# Substitutions in a minibinder designed against gp17

The target is the tail completion protein gp17 of *Dialister invisus*.

Target sequence: MALKIPFNAVQKALYELLSKGQTVPVTEHIPTGQEEFPYIWIGASNDVPENDNKTNDIHLLTQEIDLWSDQGGTLEINNIMNDVIFLVTHYKLRMPGYHVINTEVVSVASNGELYQDGFTAYHGKIILHFEIQQEVK

Starting minibinder: QRRLDEYDLDDPDDRIAFAAAVMALYKLQGEGEQADDFMESLERNAPPEFVAEVKRRLKELMKAQ

Predicted structure:
Amino acid sequence: MALKIPFNAVQKALYELLSKGQTVPVTEHIPTGQEEFPYIWIGASNDVPENDNKTNDIHLLTQEIDLWSDQGGTLEINNIMNDVIFLVTHYKLRMPGYHVINTEVVSVASNGELYQDGFTAYHGKIILHFEIQQEVK
Amino acid sequence: QRRLDEYDLDDPDDRIAFAAAVMALYKLQGEGEQADDFMESLERNAPPEFVAEVKRRLKELMKAQ
């Protein structure tokens, strides 16, 4: 990962915000299949093409957040997703050396999943865009 | 009235104040059910003394409205 792209800083800041701003457990590690539901995973990160970031000292990042719930229907998964959206839209992430210019909720979706033993759960996915300026002060 | 991003989440007192501020904002935005759900989950998962302090701070915030 390039030193100028704040992937780790974003994931750390999100982990701290979500872990302290709501009560569903949050993990940064790839789920093992042993997790108790519900839980949140701070998933994949991608950036905007490096040329645009280099010229403007601005990073455009896409961050995925994945969520699982096994309560009947969609109520629990939707409530957890709403809590995450509330936090990320009311709290600008704090990352030393960076300033968050904008946070956008790009998409929110959930779907039922069927597991091998007939167990079912809901999988939620939130896609965020961050516009982040690297500070030189 | 502090904005949510002014709290230091590494400071234990600020974590209490942050949780209360989140619930207060839910209530002020007409999302009282979401605030109640958060409190109920906190009661299940956090130490009783932390929950008591969050409740006290929330009462003060709602009174100052």

All structures and effects on binding described here come from calculation, and none has been measured.

## 1. D14E/N45R

Binder D14, in helix 1, has no steady contact with the target, while N45, in helix 2, only grazes target T23. D14E/N45R is predicted to boost binding greatly and becomes the incumbent, the design on which further substitutions are made. E14 remains out of contact, but R45 lies against target T23, V24 and P38 and forms a salt bridge with E76. Arginine's reach and charge are the likelier cause, although neither substitution is tested alone.

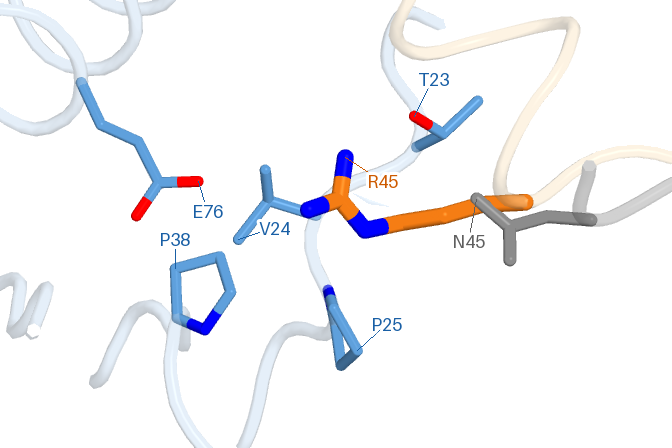
N45R near target T23, V24, P38 and E76, with the old side chain in gray, the new one in orange and target residues in blue. Throughout, dashed lines are the polar contacts of just the one model drawn; a bond that most other predictions lack is treated as absent in the text.

## 2. L9P/Q34A

L9, in the binder's N-terminal loop, rests on target L17, K20 and Y91, and Q34 in helix 2 hydrogen-bonds to target D83 and the N79 backbone. The calculation strongly disfavors L9P/Q34A and finds no reliable binding mode. Proline may distort the loop, and alanine cannot make glutamine's side-chain hydrogen bonds; either could be responsible.

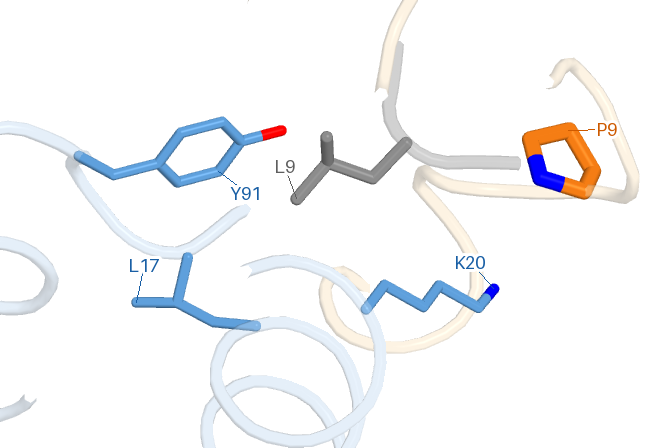
L9P, overlaid on the earlier design's pose, with target L17, K20 and Y91.

## 3. Y7H/Y26A

Binder Y7, in the loop, makes backbone hydrogen bonds to target Y91 and R94. Y26 in helix 1 hydrogen-bonds to target D83 and leans on F86. Y7H/Y26A brings a large predicted loss. The binder shifts: A26 touches target F86 and H90 but cannot bond to D83, while H7 and the nearby L4 and D5 lose their contacts. Two anchoring points appear to have loosened together.

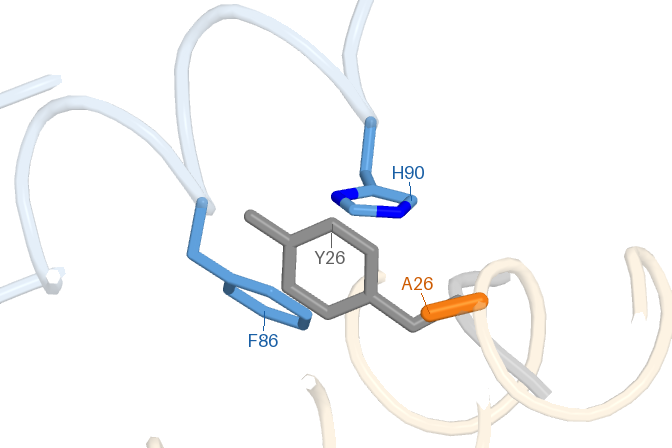
Y26A with target F86 and H90, the old binder overlaid on the new pose.

## 4. D8P/L42I

Binder D8, in the loop, brushes target R94, and L42 in helix 2 brushes target T23. D8P/L42I ranks far lower, and its placement on the target is uncertain. Such light contacts do not explain the result, though proline could constrain the loop and β-branched isoleucine suits a helix less well than leucine.

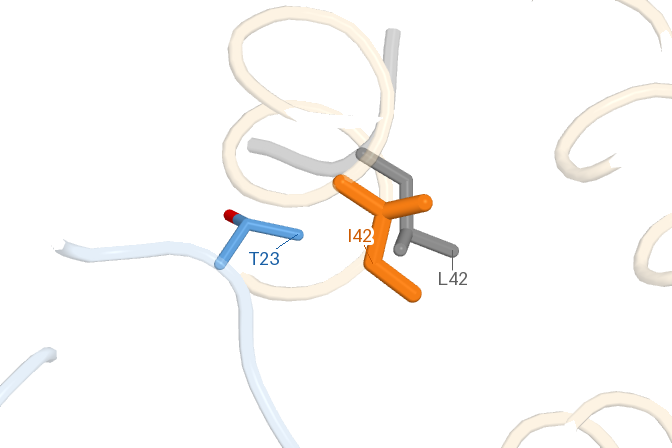
L42I, overlaid on the earlier design's pose, with target T23.

## 5. F18D/D37Y

Binder F18, in helix 1, sits against target G21, L87 and Y91. D37 in helix 2 touches and hydrogen-bonds to target N79, close to the like charge of D83. F18D/D37Y is predicted to destabilize the complex severely, leaving no dependable pose. A carboxylate in the largely nonpolar site of F18 is a plausible cause, but the tyrosine's share is unknown.

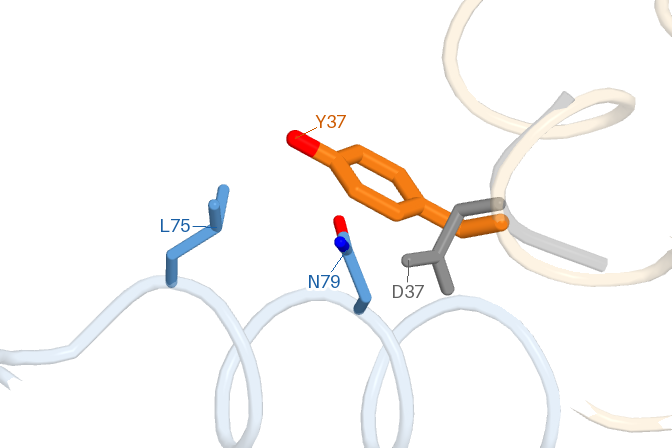
D37Y, overlaid on the earlier design's pose, with target L75 and N79.

## 6. F18I

F18I alone replaces the binder ring that contacts target G21, L87 and Y91. Predicted binding falls sharply. I18 only skims target K20 and G21 and no longer reaches L87 or Y91. Hydrophobicity alone therefore seems insufficient, and the site probably needs the length and flat face of the ring.

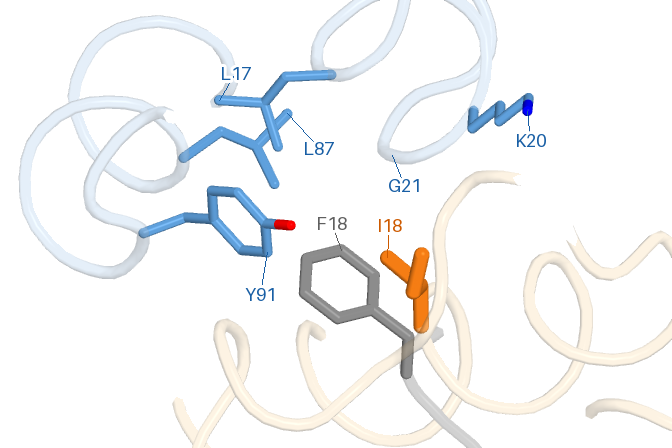
F18I with target L17, K20, G21, L87 and Y91.

## 7. A19L/Q29R

In binder helix 1, A19 has no lasting target contact and Q29 lies at the fringe of target F86 and H90. A19L/Q29R yields a clear predicted gain and becomes the incumbent. L19 covers target G21, R29 lies along F86, and binder R15 gains a hydrogen bond to the backbone of target K20. Both longer side chains plausibly bury more surface, and their contributions cannot be separated.

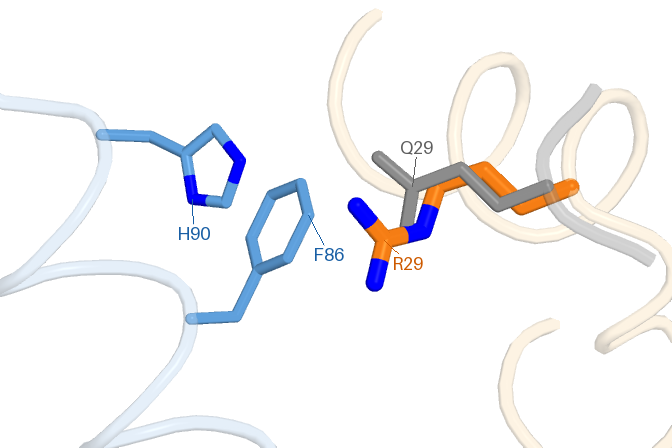
Q29R with target F86 and H90.

## 8. D5E/Q34S

Binder D5, in the loop, touches target Y91 and makes a backbone hydrogen bond to R94, while Q34 bonds to target N79 and D83. D5E/Q34S is heavily disfavored by the calculation, which cannot place it with confidence. Serine may be too short for the bonds of Q34, and glutamate may fit the loop poorly despite keeping the charge.

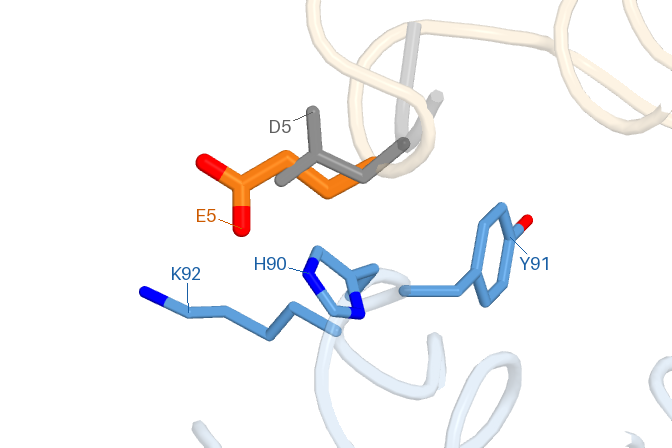
D5E with target H90, Y91 and K92.

## 9. D5L/E6A

D5L/E6A alters binder D5, which meets target Y91 and R94, and its loop neighbor E6, which grazes R94. The predicted loss is large, and no credible pose emerges. Removing two polar, acidic side chains may unsettle the loop or weaken its attraction to basic K92 and R94 on the target.

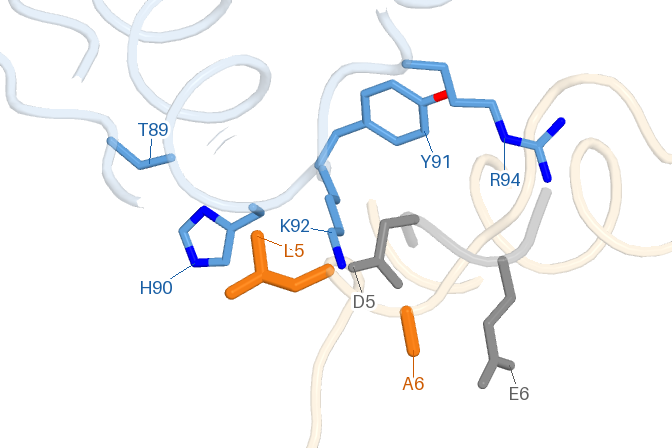
D5L/E6A with target H90, Y91, K92 and R94.

## 10. L9Y

L9Y puts an aromatic ring where the binder's leucine meets target L17, K20 and Y91. It is predicted to diminish binding substantially. Y9 keeps these partners, adds target E16 and hydrogen-bonds to the L17 backbone, yet binder D5 and Y7 both lose their backbone bonds to target R94. The bulkier residue may displace the loop at a cost that outweighs its new contacts.

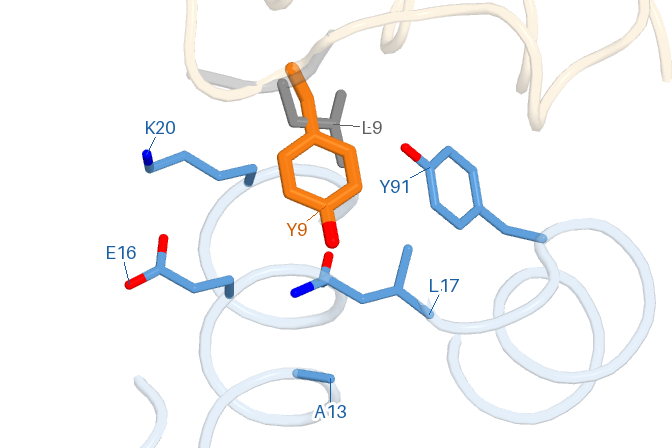
L9Y with target E16, L17, K20 and Y91.

## 11. D5N/L42W

Binder D5 contacts target Y91 and R94, and L42 now rests on target T23. D5N/L42W leaves predicted binding essentially unchanged, so the incumbent stays. N5 retains the bond to R94 and adds one to the backbone of target K92, while W42 spreads over target Q22 and T23. Aspartate's size and polarity may matter more than its charge, unless the two substitutions offset each other.

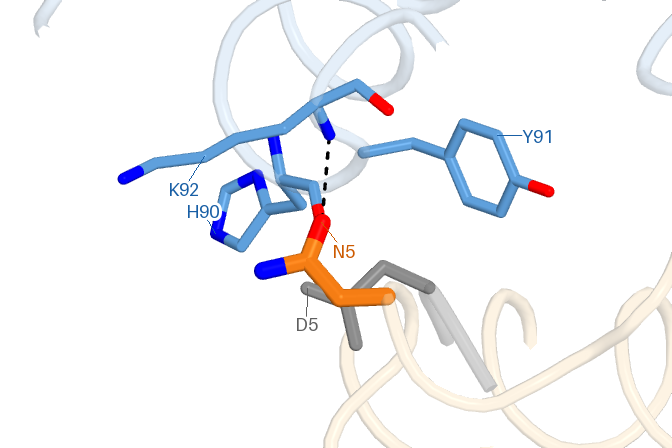
D5N with target H90, Y91 and K92.

## 12. D5H/E6Q

D5H/E6Q changes the binder loop where D5 holds target Y91 and R94 and E6 lightly meets R94. This design ranks much lower. The pose moves, H5 only brushes target Y91 and K92, Q6 has no steady partner, and the backbone bonds from positions 5 and 7 to R94 disappear. The loop may not accommodate a ring at position 5, though the lost charges could also contribute.

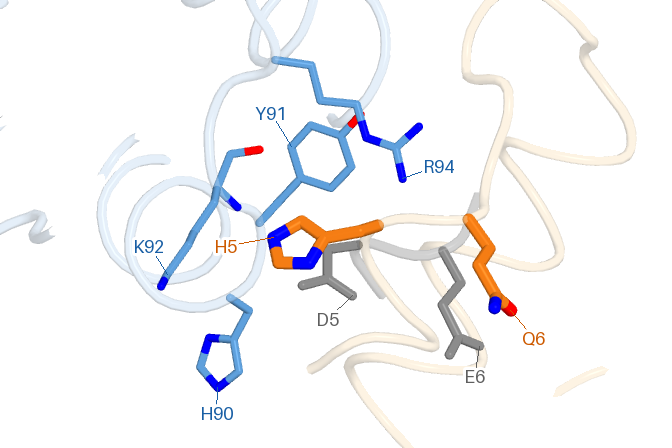
D5H/E6Q with target H90, Y91, K92 and R94.

## 13. D10Y/L25V

Binder D10, in the loop, forms a salt bridge with target K20 while lying near acidic E16, and L25 in helix 1 touches target F86. The calculation disfavors D10Y/L25V by a wide margin. Y10 rests on E16, removing the repulsion but also the salt bridge, and V25 still reaches F86. The lost ion pair, valine's smaller size and its weaker helix preference are all possible causes.

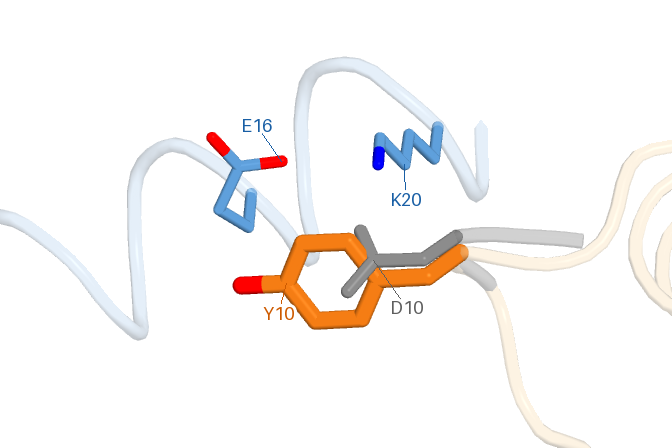
D10Y with target E16 and K20.

## 14. Y7M/R45V

Binder Y7 bonds through its backbone to target Y91 and R94, and R45 in the incumbent lies on target P38. Y7M/R45V is predicted to destabilize the complex greatly, and no trustworthy pose is found. Valine lacks arginine's reach. Methionine could in principle keep the backbone bonds, but the tyrosine ring may help shape the loop.

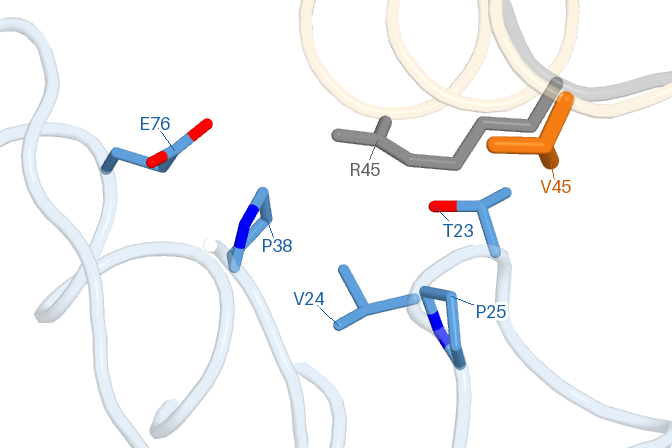
R45V, overlaid on the earlier design's pose, with target T23, V24, P38 and E76.

## 15. L42K

L42K introduces a charge where binder helix 2 rests on target T23. A large predicted loss follows. K42 still touches T23, although binder F38 and S41 no longer pack against it, and a few contacts form elsewhere. These small changes do not readily explain the loss; lysine may be costly to bury without an acidic partner.

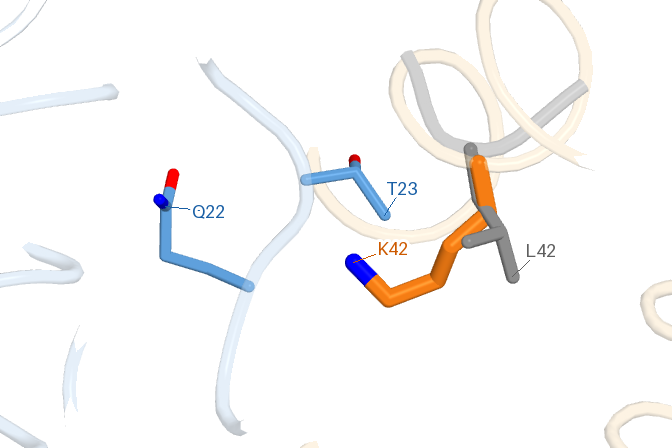
L42K with target Q22 and T23.

## 16. D37F

D37F replaces the helix 2 aspartate that hydrogen-bonds to target N79. It is predicted to stabilize the complex appreciably and becomes the incumbent. F37 lies across target E76, N79 and I80, binder R44 forms a salt bridge with E76, and S41 and L42 exchange packing on target T23 for backbone hydrogen bonds. Covering this helical surface while removing a negative charge near E76 and D83 probably outweighs the lost bond.

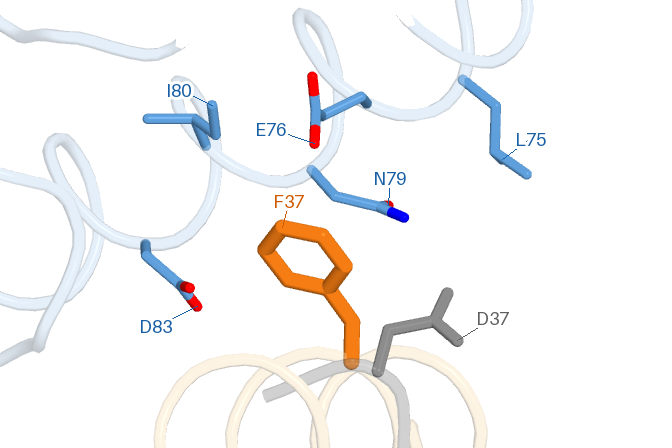
D37F with target E76, N79, I80 and D83.

## The final design and the preferences of gp17

The best design carries D14E/A19L/Q29R/D37F/N45R. It ranks far above the starting binder, and its interface is modelled with confidence.

Final sequence: QRRLDEYDLDDPDERIAFLAAVMALYKLRGEGEQADFFMESLERRAPPEFVAEVKRRLKELMKAQ

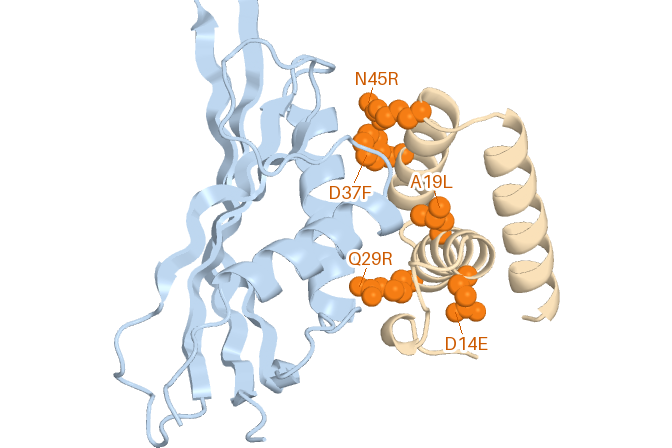
The final complex, with the target in pale blue, the binder in pale orange and side chains that differ from the start as orange spheres.

The predictions favor a hydrophobic center on helix 1. Binder F18 needs its ring against target G21, L87 and Y91, while L19 covers G21 and V22, L25, Y26 and R29 gather around target F86. Beside this center, Y26 and Q34 hydrogen-bond to target D83. Shortening either is disfavored, although each was tested only alongside another substitution.

On helix 2, the calculation favors an aromatic residue at position 37 over target E76, N79 and I80, and arginine at 45 reaching T23, V24 and P38. Binder R44 supplies a countercharge for target E76, whereas position 42 appears better left nonpolar than given a lysine.

The binder's N-terminal loop appears to need its backbone bonds to target Y91 and R94. The preferred designs keep a small polar residue at position 5, tyrosine at 7, leucine at 9 and an aspartate at 10 facing target K20. Prolines in this loop and bulkier residues at 5 or 9 are best avoided. Overall, the predicted gains come with larger side chains at underused helical positions, with the loop and the aromatic center left intact.